# Mutations in an antibody Fv against the phage Mu tail tube protein

The target was the tail tube protein of Escherichia phage Mu.

Target sequence: AGNQRQGVAFIRVNGMELESMEGASFTPSGITREEVTGSRVYGWKGKPRAAKVECKIPGGGPIGLDEIIDWENITVEFQADTGETWMLANAWQADEPKNDGGEISLVLMAKQSKRIA

Starting Fv, with heavy (H:) and light (L:) chains each numbered sequentially: VH: QVQLQQSGPRLVRPSQTLSLTCAISGDSVDNLYVSWSWIRQSPSRGLEWLGRTYYFSRWKNDYAVSVKSRITVNPDTSRNQFTLQLNSVTPEDTALYYCARQSNRPAEPYFAYWGQGTLVTVSS VL: QSALTQPASVSGSPGQSITISCTGTSSDIGGYNSITWYQQHPDKAPKVLLYYVNRRASGVSSRFSGSKSGNTASLTISGLQAEDQADYHCSSEASGGTYVFGGGTKLTVL

The two are predicted to dock like this:
């Protein structure tokens, strides 16, 4: 509890915990507000935003790029270092994952996220 | 064809440790696409998931809150099996115990393969 | 008792439809799509009927269907047959890599 380091999060894919490195991040799904203007400022409009988990995992382990590229329709659980837990249902692996210097950068996205604890 | 064969004692005295073994054929206990669980069933509580072990970069365990302080699930790669240890049992631990397999790839959030079941009675 | 709540028993006549409920919390049924229903006949291990709320396992009759609303999942059996007499269990993933089951429902076909 009191000795947990800032920035450490726990990530599960289909119930199985990844060996994620420090610096994982989570962006919940929602609405991004954009200004609506013309001859004057009229207000704002909403732009949908997907949920996103970004992390790095070790590149030399049994989980490699060939497995990760097949990740679609997965369940992702993100447990923040602040204690809350988020679910990304029907998530997918996004971007081109790369093994860079012994690390694989991983982007997981879903249409919606939900806080479950 | 995956098959799970259970073994272990059927009578355990209160305060002792319940130990059961699940031998695996047709798969490997260290298959990173699966997890290996223990589930028990009693008339009063129905089915109850107890815990699991799995290999995903390293060996990991997850345990139900209700038994977390008393349970250990261990793999044995040399014998291709996994075990349940439940410490400090009481008569409330009397149940039919199953081992079970769940696939992570394809992702199947259910237990498709079950052992034959072992009825364990806890009494003096 | 059990983490998920099911009625202890339910009955119906051949040809009727019945529904079995399974109620949990936002940390299981409400938060996860991984809702599974099992059928269990006497002296047998449970057998998967539905998973991911409403997807039928291979070989399972279309008479079995599922749904979820909020923290409650439902199994519906239409065109009830004598062979459907069995115990039915629901389950869900729960936070922290765990699983929870309902207490089970005994279906009697009269």
């Amino acid at each position: 509890a009191g000795n947990q380091r800032q920035g450490v999060a726990f990530i599960r894919v289909n119930g199985m915990e990844l060996e994620s490195m420090e610096g994982a991040s989570f962006t919940p799904s929602g609405i991004t507000r954009e200004e609506v203007t013309g001859s004057r400022v009229y207000g704002w409009k909403g732009k949908p935003r997907a949920a996103k988990v970004e992390c790095k995992i070790p590149g030399g382990g049994p989980i490699g790029l060939d497995e990760i590229i097949d990740w679609e329709n997965i369940t992702v659980e993100f447990q923040a270092d602040t204690g809350e837990t988020w679910m990304l249902a029907n998530a997918w692996q996004a971007d081109e994952p790369k093994n860079d210097g012994g690390e694989i950068s991983l982007v997981l996205m879903a249409k919606q996220s939900k806080r479950i604890a | 064809q995956v098959q799970l064969q259970q073994s272990g004692p059927r009578l355990v005295r209160p305060s002792q440790t319940l130990s059961l073994t699940c031998a695996i054929s047709g798969d490997s206990v260290d298959n990173l696409y699966v997890s290996w669980s223990w589930i028990r069933q009693s008339p009063s509580r129905g089915l109850e998931w107890l815990g699991r072990t799995y290999y995903f970069s390293r060996w990991k365990n997850d345990y139900a809150v209700s038994v977390k302080s008393r349970i250990t699930v261990n793999p044995d790669t040399s014998r291709n099996q996994f075990t349940l240890q439940l410490n400090s049992v009481t008569p409330e631990d009397t149940a039919l115990y199953y081992c079970a397999r769940q696939s992570n790839r394809p992702a199947e959030p259910y237990f498709a393969y079950w052992g034959q079941g072992t009825l364990v009675t806890v009494s003096s | 008792q059990s983490a998920l709540t099911q009625p202890a028993s339910v009955s119906g006549s051949p040809g009727q439809s019945i529904t079995i409920s399974c109620t949990g919390t936002s940390s299981d049924i409400g938060g996860y799509n991984s809702i599974t229903w099992y059928q269990q006949h006497p002296d047998k291990a449970p057998k998967v009927l539905l998973y991911y709320v409403n997807r039928r396992a291979s070989g399972v009759s279309s008479r079995f269907s599922g749904s979820k609303s909020g923290n409650t999942a439902s199994l519906t059996i239409s065109g009830l047959q004598a062979e459907d007499q069995a115990d039915y269990h629901c389950s869900s993933e729960a936070s922290g890599g765990t699983y929870v089951f309902g207490g089970g429902t005994k279906l009697t076909v009269l």

All structures and binding changes reported here were computational predictions, not experimental observations.

## H:N104G

H:N104 in CDR-H3 rested against target M16. Its mutation to glycine appeared to hurt predicted binding severely, and the starting sequence remained the parent. No reliable pose emerged; lost packing or a more flexible loop may have been responsible.

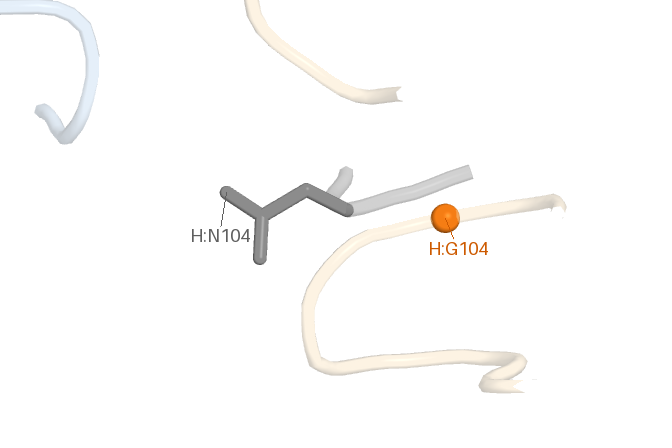
H:N104G with the old binder overlaid on the new pose, old side chain in gray and new in orange; target residues, blue in close-ups, are too distant to appear. Each close-up shows one of several predicted models, with close polar atoms joined by dashes; a bond that most other predictions lack is treated as absent in the text.

## H:F56K

H:F56 in CDR-H2 contacted target M16, E17, L18 and I63. Lysine here amounted to a neutral mutation for predicted binding and was not kept. In a shifted pose, it hydrogen-bonded to the target E17 backbone and lay against E19, so polar contacts plausibly offset the lost aromatic packing.

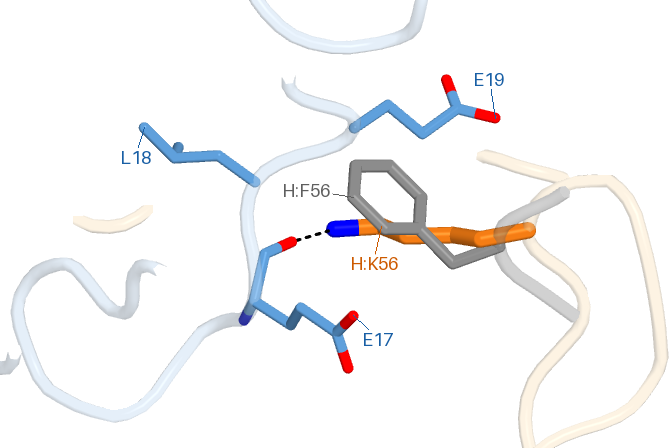
H:F56K beside target E17, L18 and E19, with the old binder overlaid on the new pose.

## H:V34F + L:G97Q

H:V34 grazed target M16, and L:G97 grazed target R12, G15 and E77. For this design, computed affinity stayed about level with the parent sequence, which was retained. The pose shifted and L:Q97 met target R12, while H:F34 found no stable partner, suggesting that the added bulk contributed little.

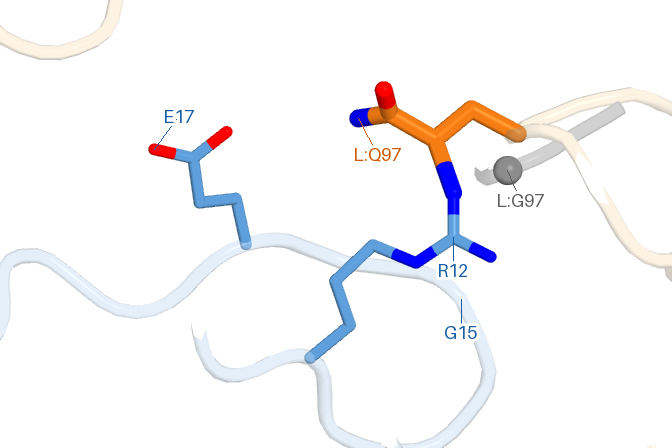
L:G97Q beside target R12, G15 and E17.

## H:R58S + H:R105H

H:R58 and H:R105 formed salt bridges with target E19 and D70, respectively. Relative to the parent sequence, the mutations made the Fv a far poorer predicted binder and were discarded. The complex could not be modelled with confidence. Removing two positive charges facing acidic residues was a likely cause.

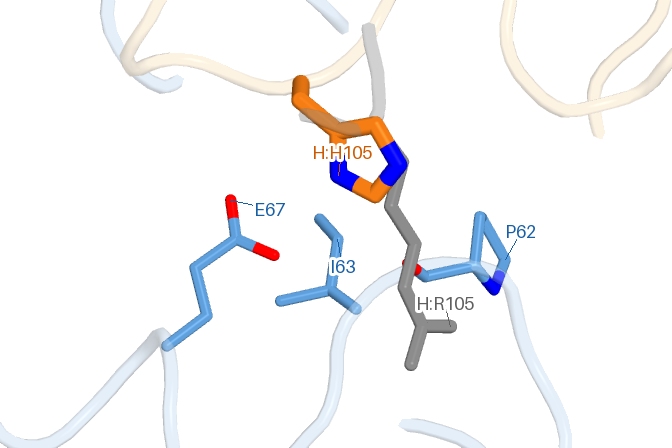
H:R105H near target P62, I63 and E67, with the old binder overlaid on the new pose.

## H:Y33K + H:F56I

H:Y33 in CDR-H1 lay against target E67, and H:F56 against target M16, E17, L18 and I63. Predicted binding showed a large gain, and this design became the parent sequence.

The pose shifted. H:K33 contacted target P62 and hydrogen-bonded to its backbone, H:I56 met target E19, and H:R52 gained packing with target M16, although H:R105 lost its bridge to target D70. Replacing two aromatic rings may have let the loops settle more favorably, but neither mutation could be credited alone.

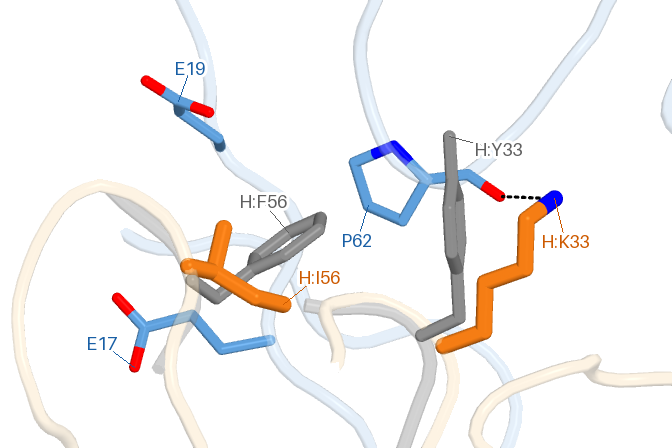
H:Y33K + H:F56I near target E17, E19 and P62, with the old binder overlaid on the new pose.

## H:I56R

H:I56 packed only against target E19. Arginine appeared to help predicted binding and was carried forward. It hydrogen-bonded to the target E17 backbone and contacted E17, E19 and P62, while H:Y54 and H:S57 gained hydrogen bonds nearby. A long, cationic side chain probably suited this acidic stretch, although the earlier neutral result with lysine suggested that charge alone was insufficient.

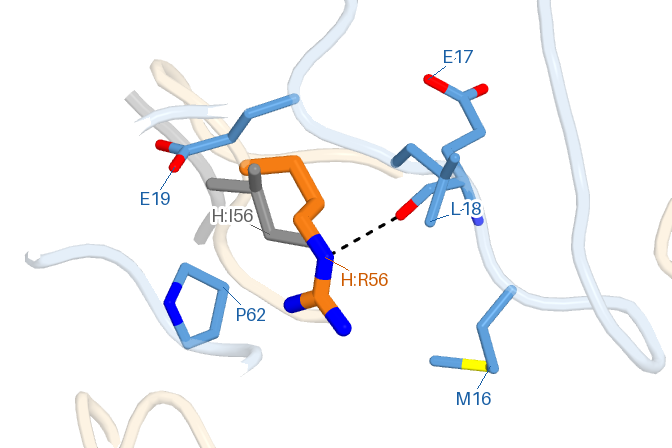
H:I56R among target M16, E17, L18, E19 and P62.

## H:Y54H + L:R55Y

H:Y54 packed against target M16 and hydrogen-bonded to the E17 backbone; L:R55 in CDR-L2 formed a salt bridge with target E72. The pair was a major downgrade to predicted binding and was dropped. No dependable pose was found, possibly because contacts on both chains were disturbed at once.

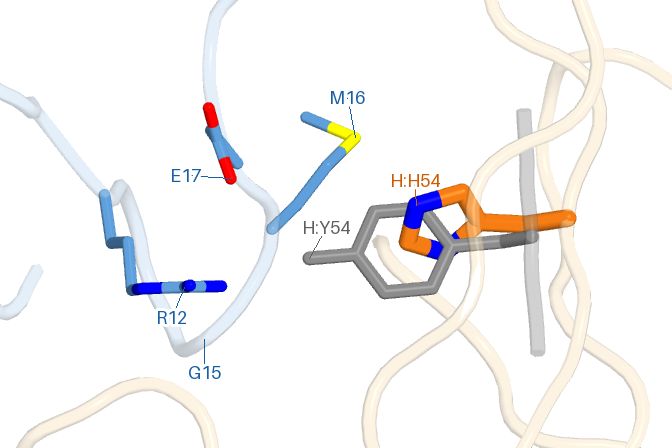
H:Y54H near target R12, G15, M16 and E17.

## H:L32M + H:P106S

H:L32 contacted target P62. H:P106 in CDR-H3 nestled against target V13, N14 and W71, its backbone hydrogen-bonding to N14. Computed affinity for this design fell sharply, and the parent sequence stood. H:M32 still reached target P62, but H:S106 only brushed the surface. Lost nonpolar packing at H:106 was a plausible cause, though it was not isolated.

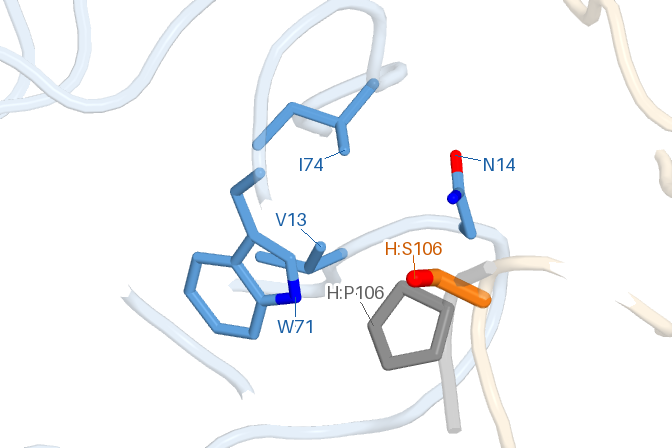
H:P106S beside target V13, N14, W71 and I74.

## H:K60E + L:R55K

H:K60 in CDR-H2 formed a salt bridge with target E17, as L:R55 did with target E72. The mutations produced a much weaker predicted binder and were rejected. H:E60 placed a negative charge beside target E17, and L:K55 made no lasting contact. Repulsion and the loss of both bridges probably contributed.

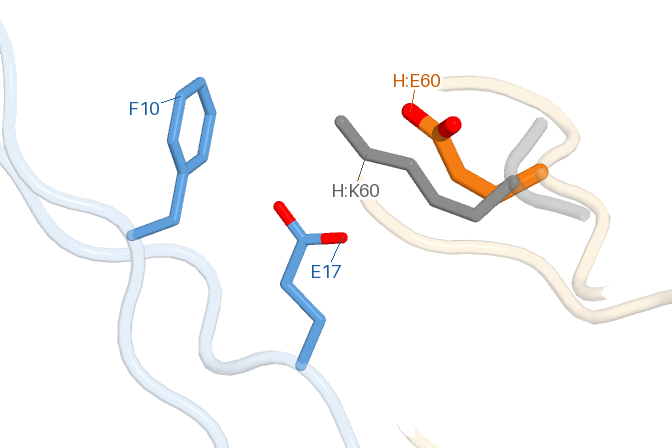
H:K60E near target F10 and E17.

## H:K33P + H:P109G

H:K33 hydrogen-bonded to the target P62 backbone and formed a salt bridge with E67; H:P109 had no persistent target contact. Modelled binding was roughly at parity with the parent sequence, which was kept. Neither new residue engaged the target steadily, suggesting that the lysine contacts were dispensable here.

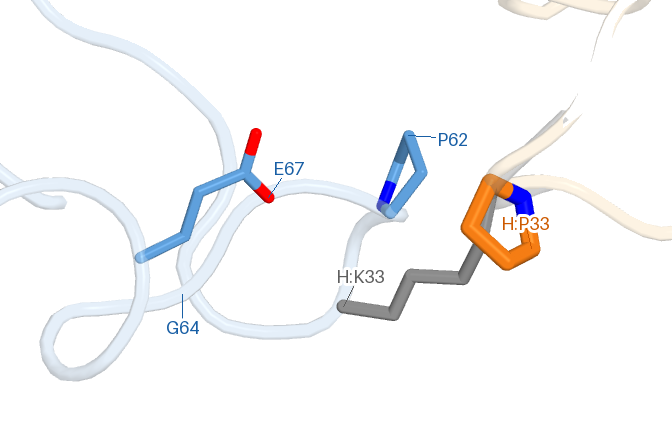
H:K33P near target P62, G64 and E67.

## H:K60E + L:G31R

H:K60 paired with target E17, and the backbone of L:G31 in CDR-L1 hydrogen-bonded to target T75. The combination appeared to damage predicted binding badly and was set aside.

L:R31 kept the backbone bond, bridged to target E77 and contacted M87. However, the pose shifted, H:E60 disengaged and H:K33 lost its polar contacts. The new salt bridge apparently could not compensate.

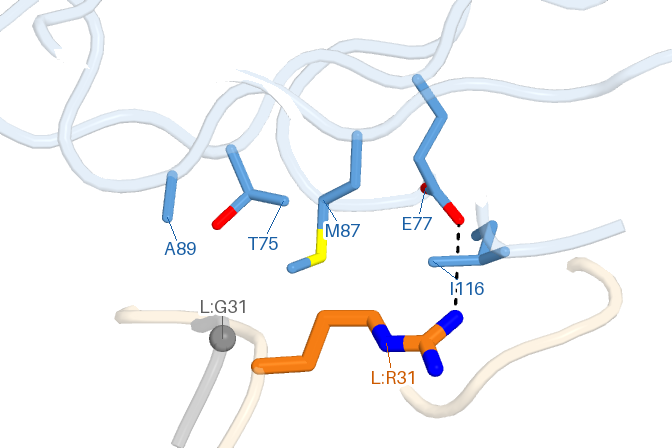
L:G31R among target T75, E77, M87, A89 and I116.

## H:K33Y

This mutation restored the starting tyrosine where H:K33 engaged target P62 and E67. It was essentially neutral for predicted binding, and lysine stayed. The tyrosine only skimmed target P62. Lysine therefore seemed unnecessary with H:R56 present, hinting that the earlier paired gain owed something to the change at H:56.

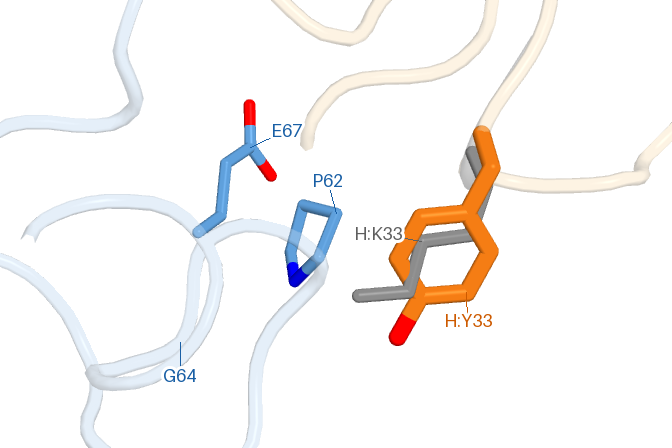
H:K33Y near target P62, G64 and E67.

## H:R56N + L:Y32S

H:R56 contacted target E17, E19 and P62, while L:Y32 lay across target N14, T75 and M87 and hydrogen-bonded to E77. Expected affinity for this design dropped far below that of the parent sequence, and it was abandoned.

H:N56 still hydrogen-bonded to target E17 and the L18 backbone, but L:S32 touched only target I74 and T75. Both shorter side chains probably covered their patches less well.

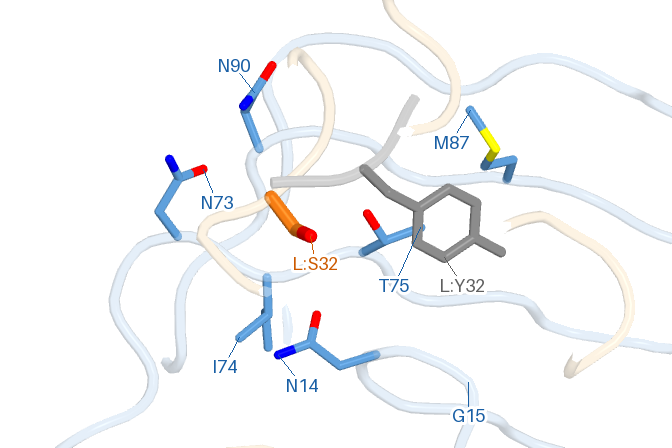
L:Y32S with target residues including N14, I74, T75 and M87.

## H:R52W + L:A94M

H:R52 hydrogen-bonded to the target G15 backbone and packed against M16, despite the like charge of nearby target R12. L:A94 lightly touched target E77. The mutations made the Fv a far worse predicted binder and were not adopted. No credible pose resulted; the bulkier residues may have crowded the interface, outweighing any relief from repulsion.

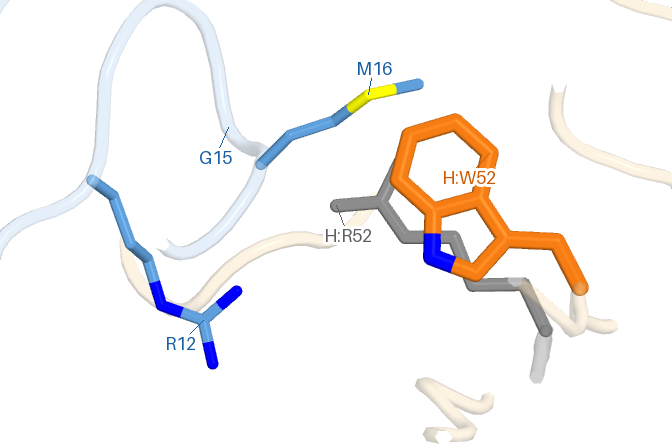
H:R52W beside target R12, G15 and M16.

## H:S57H + L:G97D

H:S57 hydrogen-bonded to target E19 through both backbone and side chain, and L:G97 lay at the edge of target R12, G15 and E77. Predicted binding showed a heavy loss, leaving the parent sequence unchanged. The pose was too uncertain to explain this, though histidine may have disrupted the serine's bonds and aspartate may have repelled target E77.

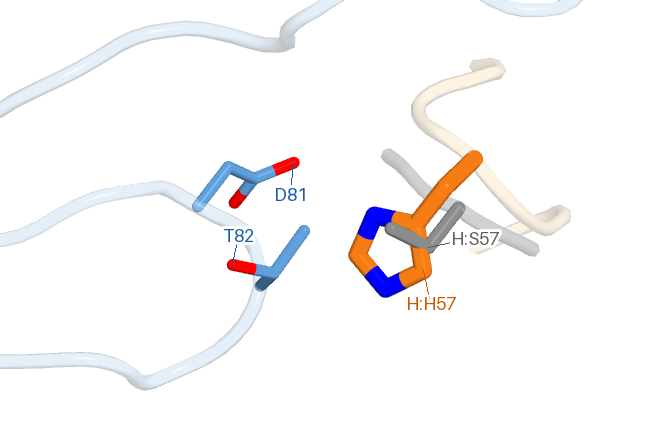
H:S57H near target D81 and T82, with the old binder overlaid on the new pose.

## L:N33H + L:S34L

L:N33 hydrogen-bonded to target N90 and the N73 backbone, and L:S34 grazed target N14. The pair appeared to hurt predicted binding and was not kept. L:H33 bonded to target N73 but no longer to N90. L:L34 packed against target N14, which lost its hydrogen bond with H:P106, suggesting that the larger residues disturbed a polar network.

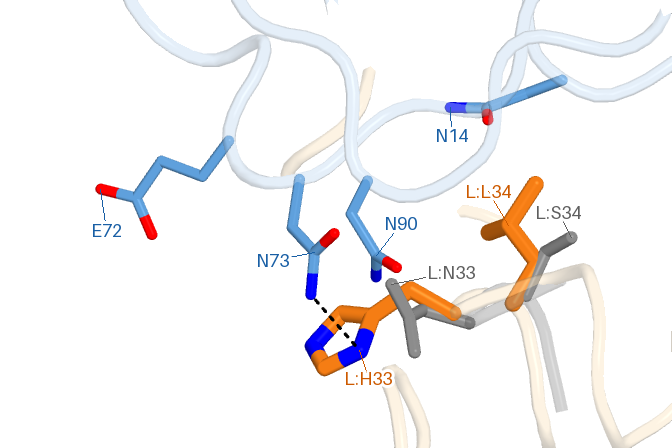
L:N33H + L:S34L among target N14, E72, N73 and N90.

## H:Y54R + H:K60L

H:Y54 engaged target M16 and the E17 backbone, while H:K60 paired with the target E17 carboxylate. This design was a downgrade to modelled binding and was discarded. H:R54 still contacted target M16 but bonded to the G15 backbone instead, and H:L60 touched target E17 without a salt bridge. Packing alone apparently did not replace the polar interactions with that glutamate.

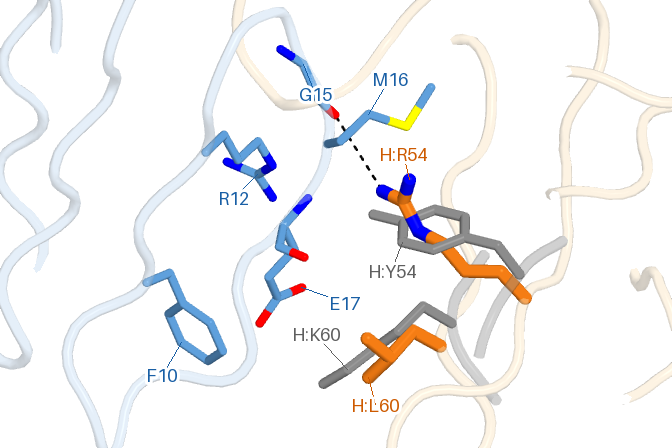
H:Y54R + H:K60L near target F10, R12, G15, M16 and E17.

## H:K60E + H:P106K

H:K60 bridged to target E17, and H:P106 sat against target V13, N14 and W71. Computed affinity for this design fell steeply, and the parent sequence was retained. No trustworthy pose was obtained. Charge reversal near target E17 and a long, charged residue at a largely nonpolar patch were both possible causes.

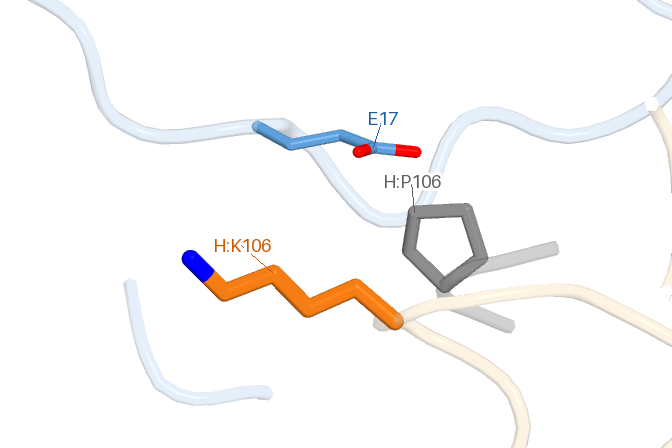
H:P106K near target E17, with the old binder overlaid on the new pose.

## H:P106A + H:P109Q

Of these two CDR-H3 prolines, H:P106 contacted target V13, N14 and W71, whereas H:P109 had no steady partner. Relative to the parent sequence, the mutations made the Fv a better predicted binder, and both were kept.

H:A106 stayed against target W71, and its backbone hydrogen-bonded to target N14 and E67. H:Q109 contacted target N14 and bonded to its backbone, while H:R105 gained a salt bridge with target D66. Alanine offers a backbone NH that proline lacks, and glutamine adds polar reach; either could have helped.

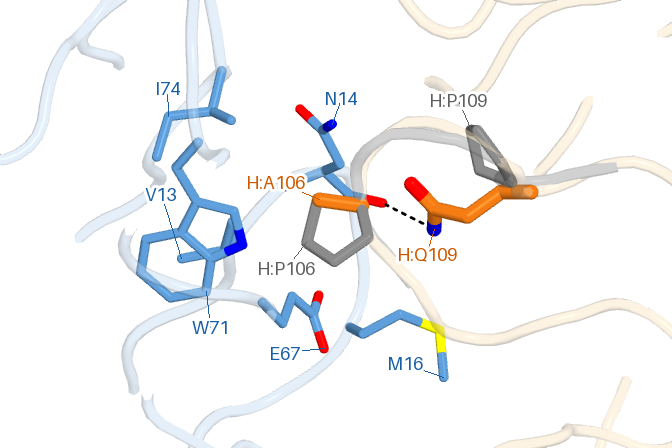
H:P106A + H:P109Q among target V13, N14, M16, E67, W71 and I74.

## Best design

The best design carried H:Y33K + H:F56R + H:P106A + H:P109Q, with an unchanged light chain. It was predicted to bind far better than the starting Fv, through a confidently modelled interface.

Its sequence: VH: QVQLQQSGPRLVRPSQTLSLTCAISGDSVDNLKVSWSWIRQSPSRGLEWLGRTYYRSRWKNDYAVSVKSRITVNPDTSRNQFTLQLNSVTPEDTALYYCARQSNRAAEQYFAYWGQGTLVTVSS VL: QSALTQPASVSGSPGQSITISCTGTSSDIGGYNSITWYQQHPDKAPKVLLYYVNRRASGVSSRFSGSKSGNTASLTISGLQAEDQADYHCSSEASGGTYVFGGGTKLTVL

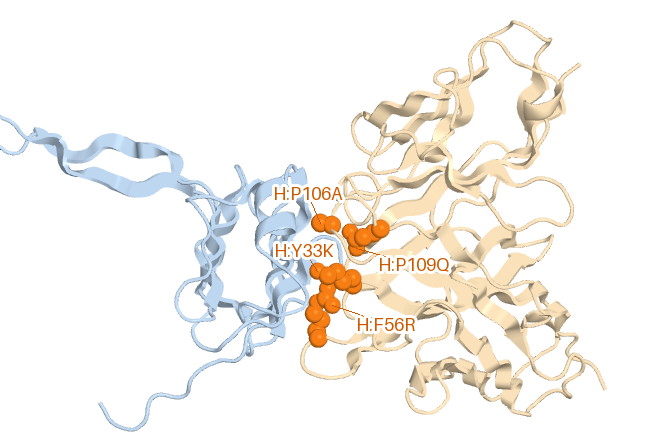
The whole complex, with the target pale blue, the binder pale orange and the side chains that differ from the start as orange spheres.

## What the predictions favored

Along target G15 to E19, the predictions favored a CDR-H2 combining positive charge, packing and hydrogen bonds to the target backbone. Arginine at H:56 gave the only gain isolated to one mutation, over isoleucine. It worked alongside H:R52, aromatic H:Y54, small polar H:S57 and cationic H:K60, whose individual importance remained inferred from paired mutations.

In CDR-H3, they favored asparagine at H:104 against target M16, arginine at H:105 facing target D66 and D70, and a compact nonpolar residue at H:106 against target W71, best as alanine together with glutamine at H:109 reaching target N14. On the light chain, they favored aromatic L:Y32 over target T75 and M87, followed by small polar residues at L:33 and L:34. H:33 was permissive, accepting lysine, tyrosine or proline.

Designs fared worse in prediction when they placed glutamate at H:60, glycine at H:104, or serine or lysine at H:106. The predictions also argued against designs that removed basic residues facing the target's acidic side chains, replaced the tyrosines at H:54 or L:32, or added bulk at hydrogen-bonding positions such as H:52, H:57 and L:33.